# A minibinder against stage V sporulation protein G

An arginine on one strand of stage V sporulation protein G, from Planctomycetota, offered a binder both a positive charge and a long hydrocarbon stem to lean on. The site around it mixed nonpolar strand residues with charged loops.

Target sequence, possibly a single domain: MQISEVRVKLVNNKDDRLKAFCSMTLDKEFVIRDIKIIEGIGGHFVAMPSRKMSDHCQKCSGKNHLRAKYCNNCGNLLSENRAKKDAKGRMKLHADVAHPINAECRQRIQDFIVAAFEEEIEKSKLPGYKPVEMDEPDDYIPEAV

Starting minibinder, 87 residues: GMTFAEVLKEIASRLKNNQAVEVNITLAGSDEPTEYEIFVQDGELYVFDLEAVGGSSEYEYDLDDEDFEELDSLDVIAVELLAVDAQ

Structure prediction before any mutation:
């Protein structure tokens, strides 16, 4: 797997720890979008795109986020402790849409994306800078599939 | 002892908006600590597992949620503060 392109859209709010959204193209053939670049105390790091997990109400089958206490459709009291646990035993309330499966890959992705972010920051200091445009979500590529 | 959610709530109560900490937290059943970046922004608690491989690397909690402490009852056996934003 080769990272063939990273596109970085800078966030303008200087007080936010979310500094950019980016997309990563693999082997010139596959794109992962909505990757976040976060400012940490020790430097910038990458968060993979994620979604809030849901389940179905026992009474009406309505979809509810795992943190919901009452069904948003029928008001039924939902059971406690509906979230699954992750590998470290923590309650899994979000799932990464895409993620690396080993530490070497994780580090390579993060290093490449952070370097692209730093380059974009330097570009943003030049006269006539035009921010990168990110594609809108396509109706044919549903977020939760 | 404290649960993971209780530790997170305690940390959150001490942070200003957009202030971050780096912390090692050792969970029950684990031999090793995990490093987290944690900050509060606009009433939400953001928790990033800086070591995550394969799975969830981000957790988001609504600090106004009265059920927050019930969301993660896994026991914590150690907490080590590594860094906090300096003034």
């Amino acid at each position: 797997m080769q990272i063939s392109e990273v596109r970085v859209k800078l966030v303008n709010n200087k007080d936010d720890r979310l500094k950019a959204f980016c997309s990563m193209t693999l082997d010139k053939e596959f794109v992962i979008r909505d990757i976040k670049i976060i400012e940490g105390i020790g430097g910038h790091f990458v968060a993979m795109p994620s979604r809030k997990m849901s389940d179905h109400c026992q009474k009406c089958s309505g979809k509810n986020h795992l943190r919901a206490k009452y069904c948003n459709n029928c008001g039924n009291l939902l059971s406690e402790n509906r979230a699954k646990k992750d590998a470290k035993g923590r309650m899994k309330l979000h799932a990464d849409v895409a993620h690396p499966i080993n530490a070497e890959c994780r580090q390579r992705i993060q290093d490449f994306i952070v370097a692209a972010f730093e380059e974009e920051i330097e570009k943003s200091k030049l006269p006539g800078y035009k921010p990168v445009e990110m594609d809108e979500p396509d109706d044919y590529i549903p977020e939760a599939v | 002892g404290m649960t993971f959610a209780e530790v997170l709530k305690e940390i959150a109560s001490r942070l200003k908006n957009n202030q971050a900490v780096e912390v090692n937290i050792t969970l029950a059943g684990s031999d090793e600590p995990t490093e987290y970046e944690i900050f509060v922004q606009d009433g939400e608690l953001y928790v990033f597992d800086l070591e995550a491989v394969g799975g969830s690397s981000e957790y988001e909690y609504d600090l106004d949620d009265e059920d927050f402490e019930e969301l993660d009852s896994l026991d914590v056996i150690a907490v080590e503060l590594l860094a906090v934003d300096a003034q």

All structures were modelled, and each effect on binding was a computational judgment of the predicted interface, not a measurement.

## 1. F48Y+L74A

The binder's strand residue F48 rested on the target's I38, F45 and A47, and its loop residue L74 on the target's G89 and R90, the arginine described above. The mutant outperformed the starting design in silico and became the running best. Y48 kept the same partners, while A74 only grazed the target's K85 and G89. The nonpolar patch apparently accepted a hydroxylated ring, though neither replacement was tested alone.

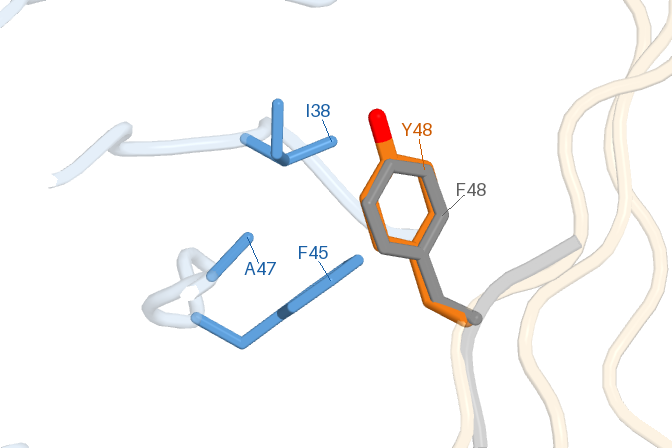
F48Y beside the target's I38, F45 and A47, with the old side chain gray, the new one orange and target residues blue. In every panel, a dashed line is a polar contact in that particular model; the discussion ignores those that don't recur across predictions.

## 2. Y59N+S73I

The binder's Y59 brushed the target's D86, R90, M91 and H94, and S73 hydrogen-bonded to the target's K85. Predicted binding was far weaker than for the running best. No reliable pose emerged, leaving the cause unclear, although isoleucine could not have supplied serine's hydroxyl.

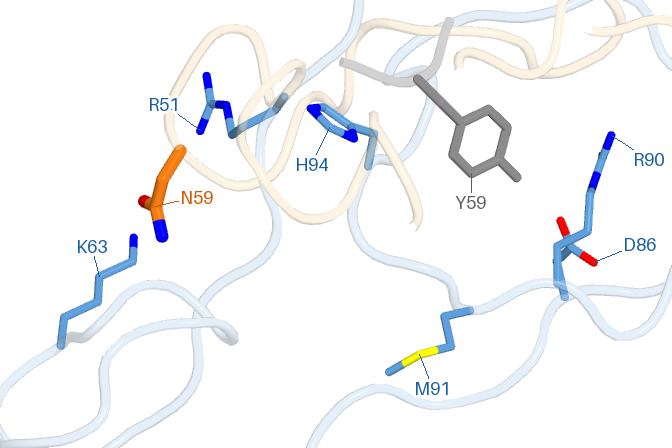
Y59N laid onto the earlier pose, near the target's D86, R90, M91 and H94.

## 3. L50N+D65E

In the binder's loops, L50 lay against the target's F45 and bonded through its backbone to R106, while D65 paired with the target's R67. Computed binding went down sharply. E65 preserved the salt bridge, but N50 found no stable partner, suggesting that an amide was a poor substitute for leucine against an aromatic ring.

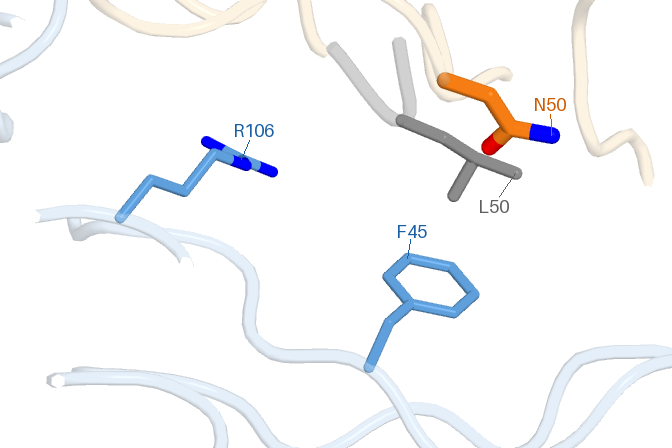
L50N with the target's F45 and R106.

## 4. D49Q+A74Y

The binder's D49 formed salt bridges with the target's K88 and R90; A74 lay at the fringe of the interface. This mutant scored below the running best. The pose shifted, with Y74 on the target's L93 and Q49 barely reaching D86 and R90. Lost charge pairing or added bulk could have been responsible.

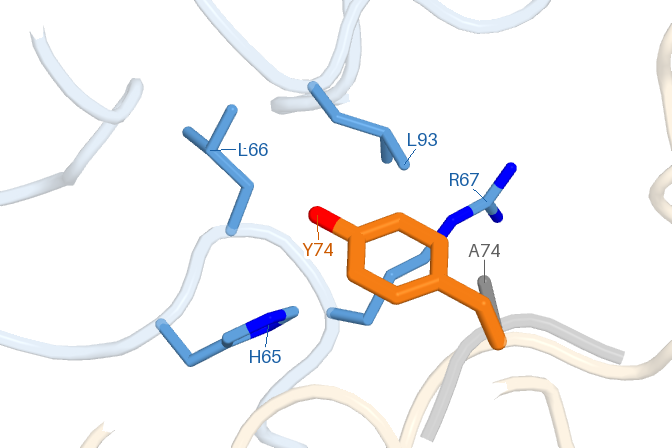
A74Y, with the old binder laid onto the new pose, near the target's H65, L66, R67 and L93.

## 5. E58N+Y59Q

On the binder's fourth strand, E58 paired with the target's K36, and Y59 made only glancing contacts. The replacements were predicted to improve binding, and both were carried forward. N58 gave up the salt bridge, but Q59 hydrogen-bonded to the target's H94, and the backbone of the binder's G55 and S56 bonded to the target's D96. Neutral amides may have let this edge settle more closely.

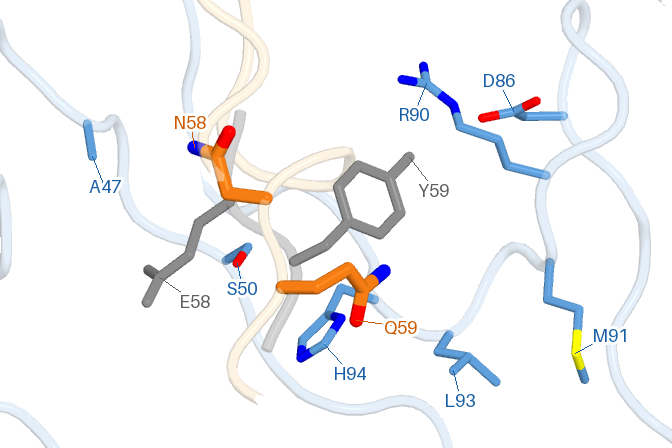
Y59Q and E58N with the target's A47, S50, R90 and H94.

## 6. V53T+V84Q

The binder's V53 sat on the target's P100 and N102, and V84 skimmed the target's I41. Predicted binding was essentially unchanged, so the running best stood. T53, similar in shape to valine, kept that packing and added a hydrogen bond to the target's P100 backbone, perhaps only offsetting the water it displaced. Q84 remained peripheral.

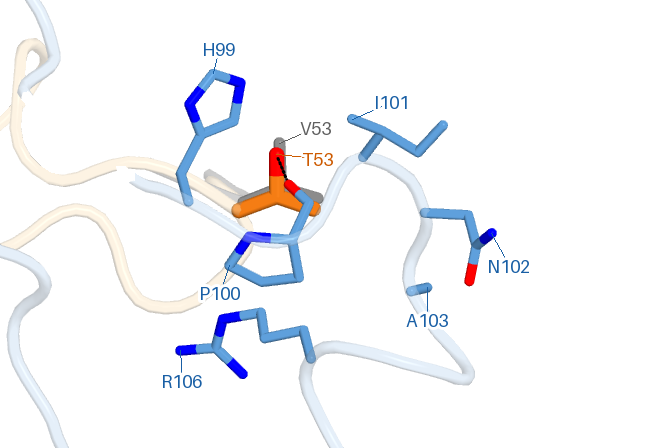
V53T with the target's P100, N102 and R106.

## 7. E60F+L71I

The binder's E60 scarcely reached the target's R67, against which L71 packed. The mutant greatly underperformed the running best in silico. F60 settled on the target's H94, but I71 had no lasting contact, and the binder's S56 left the target's H94, A95 and D96. The new ring or isoleucine's earlier branching may have disturbed the fit.

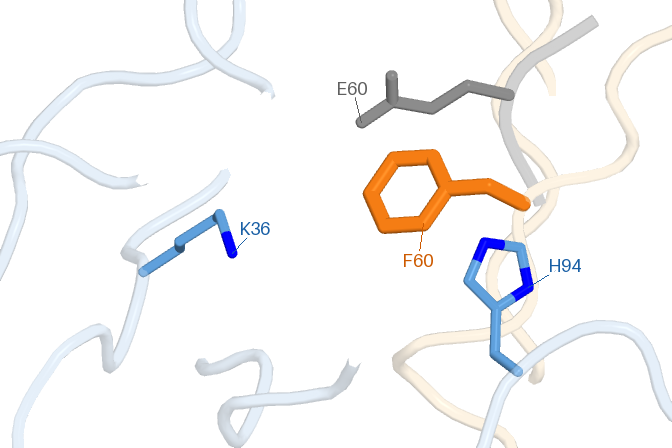
E60F with the target's K36 and H94.

## 8. S30F+E60R

The binder's loop residue S30 lightly touched the target's K88, as E60 did the target's R67. Computed binding went up, making this mutant the running best. F30 packed on K88, and R60 lay on the target's H94 while forming a salt bridge with D139. The binder's helix also met the target's M91 through F4 and A5. Covering the lysine's stem and reaching the acid plausibly both helped.

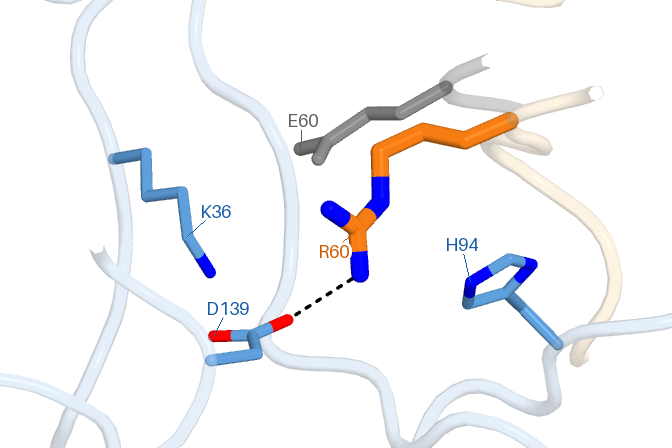
E60R with the target's K36, H94 and D139.

## 9. A20G+F39W

On adjacent binder strands, A20 touched the target's I41, and F39 packed on the target's R17 and I38. Predicted binding was weaker. W39 gained no new partner, G20 hardly met the target, and the binder's N18 lost its backbone bond to R17. Glycine probably removed useful packing and may have loosened the strand.

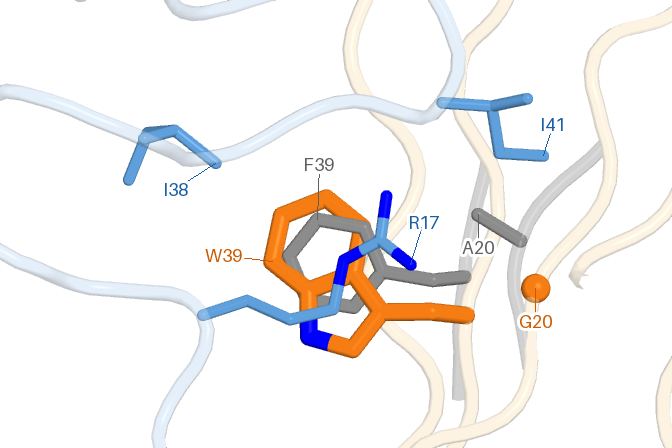
F39W and A20G with the target's R17, I38 and I41.

## 10. E37F+N58E

The binder's E37 packed on the target's G40 and F45 and hydrogen-bonded to the I41 backbone. In the running best, N58 bonded to the target's S50, D96 and M48 backbone. The mutant underperformed in silico. F37 packed more widely but lost the backbone bond, and E58 regained the target's K36 while losing M48 and D96. Specific hydrogen bonds seemed worth more than what replaced them.

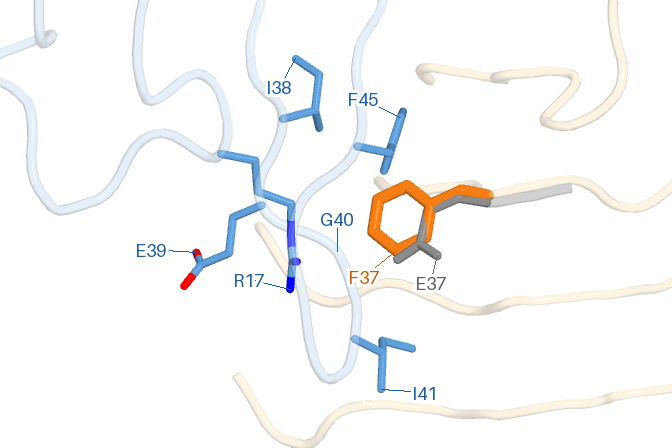
E37F with the target's R17, G40, I41 and F45.

## 11. E51D+Q59K

The binder's E51 grazed the target's R106, while Q59 packed on the target's K92 and H94 and bonded to the L93 and H94 backbone. The pair was predicted to impair binding severely. D51 fell out of steady contact, and K59 bonded only to the target's M91 backbone. Unlike an amide, lysine's side chain cannot accept hydrogen bonds, which may have mattered here.

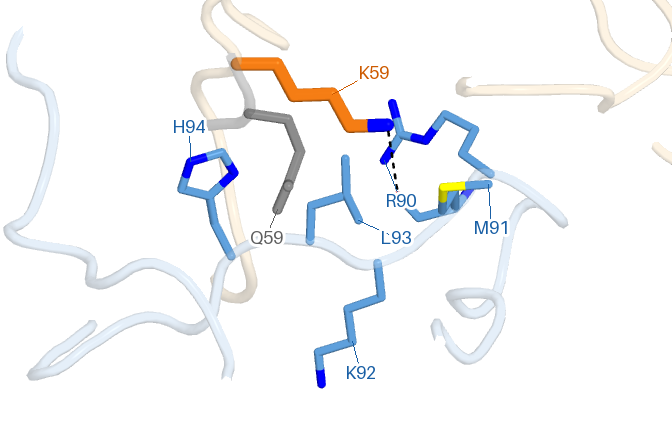
Q59K with the target's M91, K92, L93 and H94.

## 12. F30S+Q59Y

These replacements restored starting residues where the binder's F30 covered the target's K88 and Q59 held the target's backbone. The mutant scored far below the running best. S30 made no consistent contact, and Y59 merely skimmed its surroundings. The lost packing and hydrogen bonds probably explained the drop, in unknown shares.

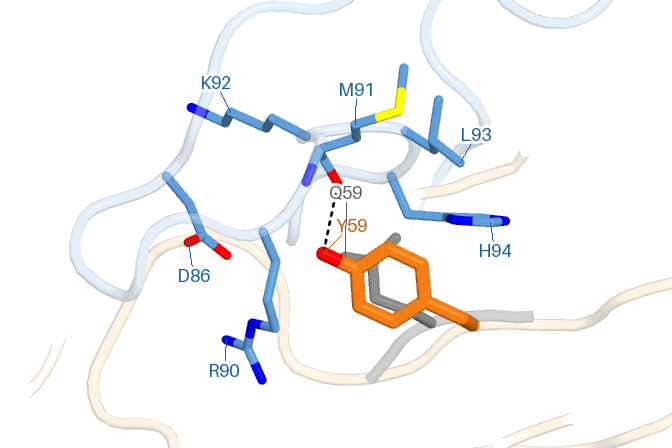
Q59Y with the target's R90, K92, L93 and H94.

## 13. Q41E+S56L

The binder's Q41 hydrogen-bonded to the target's D16 and R17 backbone, while S56 touched the target's D86 and bonded to K92. Computed binding fell steeply. E41 placed a negative charge near D16, and L56 packed on the target's D86, K92 and A95 without the hydrogen bond. Repulsion and a greasy side chain among charges were both plausible causes.

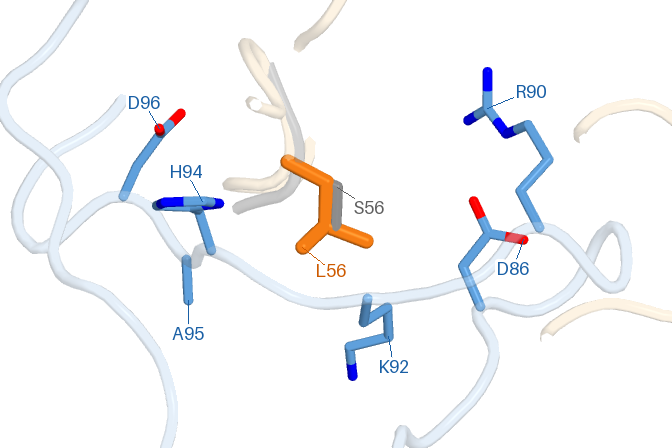
S56L with the target's D86, K92 and A95.

## 14. E37Y+Y48W

The binder's E37 and Y48 both touched the target's F45, with E37 also bonded to the I41 backbone. Predicted binding was much weaker. Y37 traded that bond for others to the target's R17 and E39 backbone, W48 kept tyrosine's partners, and the binder's A20 left I41. The contacts hardly explained so large a loss, though the bigger rings may have crowded the patch.

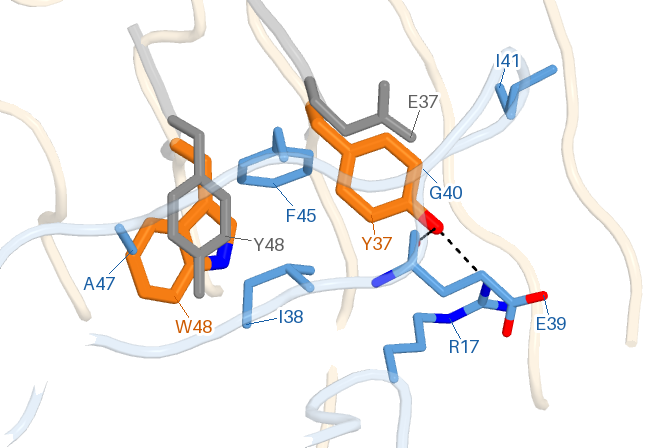
E37Y and Y48W with the target's R17, I38, I41, F45 and A47.

## 15. Y36E+S57K

The binder's Y36 packed on and hydrogen-bonded to the target's R90, and S57 bonded to the target's D96 through both side chain and backbone. In silico, the mutant underperformed by a wide margin. E36 formed a salt bridge with R90, but K57 and the nearby G55 both lost their bonds to D96. Charge pairing apparently could not make up for the lost packing and close hydrogen bonds.

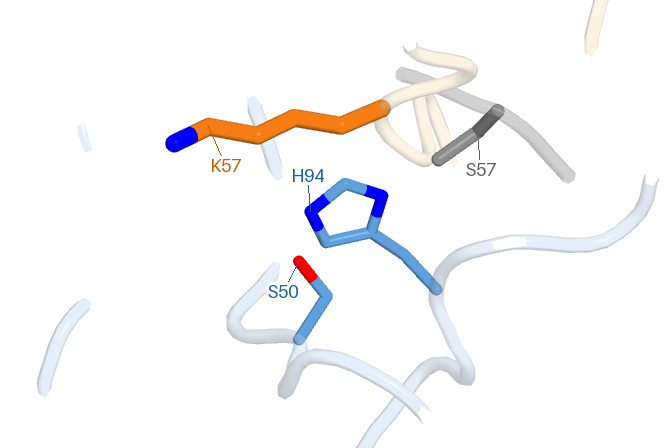
S57K, with the old binder laid onto the new pose, near the target's S50 and H94.

## 16. F4D+R60Y

The binder's helix residue F4 rested on the target's R90 and M91, while R60 lay on the target's H94 and paired with D139. Computed binding dropped heavily. D4 made no stable contact, and Y60 stayed on H94 without the salt bridge. Losing either the nonpolar anchor or the charge pair could have been costly.

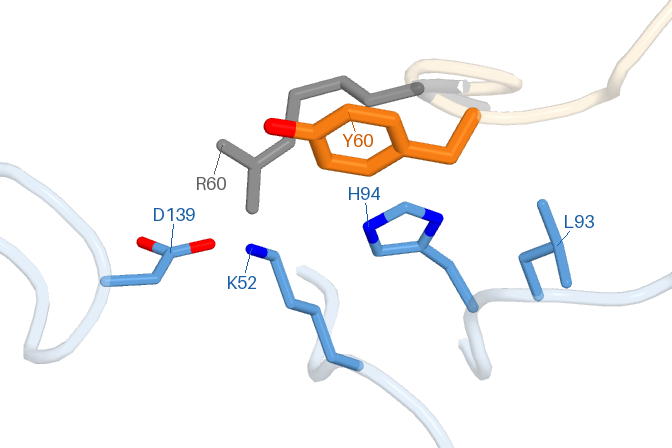
R60Y with the target's K52, L93, H94 and D139.

## What the target wanted

The best design was mutant 8, carrying S30F+F48Y+E58N+Y59Q+E60R+L74A. Its modelled interface was confident, and its predicted binding was far stronger than at the start.

Final sequence: GMTFAEVLKEIASRLKNNQAVEVNITLAGFDEPTEYEIFVQDGELYVYDLEAVGGSSNQRYDLDDEDFEELDSADVIAVELLAVDAQ

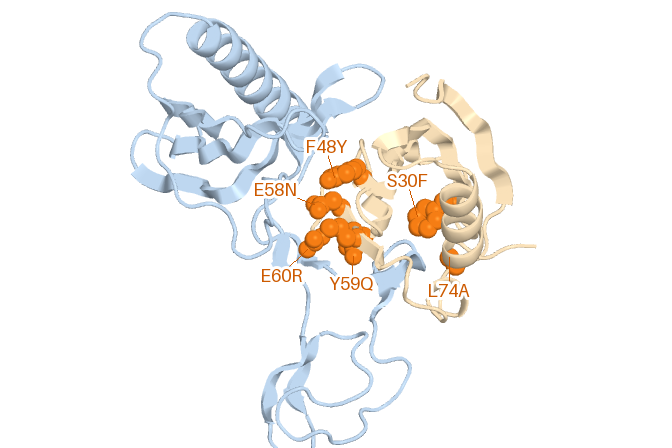
The final complex, with the target pale blue, the binder pale orange and the side chains that differ from the start as orange spheres.

Because replacements came in pairs, single-position preferences remained inferences. The predictions favored nonpolar cover for the target's I38, F45 and A47 from the binder's F39, Y48 and L50, and aromatic rings at binder positions 4, 30 and 36 against the target's K88, R90 and M91. They favored serines at 56 and 57, asparagine at 58 and glutamine at 59 to hydrogen-bond with the target's K92 to D96 stretch, and the binder's E37 against the target's I41 backbone. Among charges, they favored the binder's D49 facing the target's K88 and R90, and R60 reaching the target's D139.

The predictions disfavored mutants that made the binder's F4 or L50 polar, put rings at 37 or 60, enlarged S56 or S57, or set an acid beside the target's D16.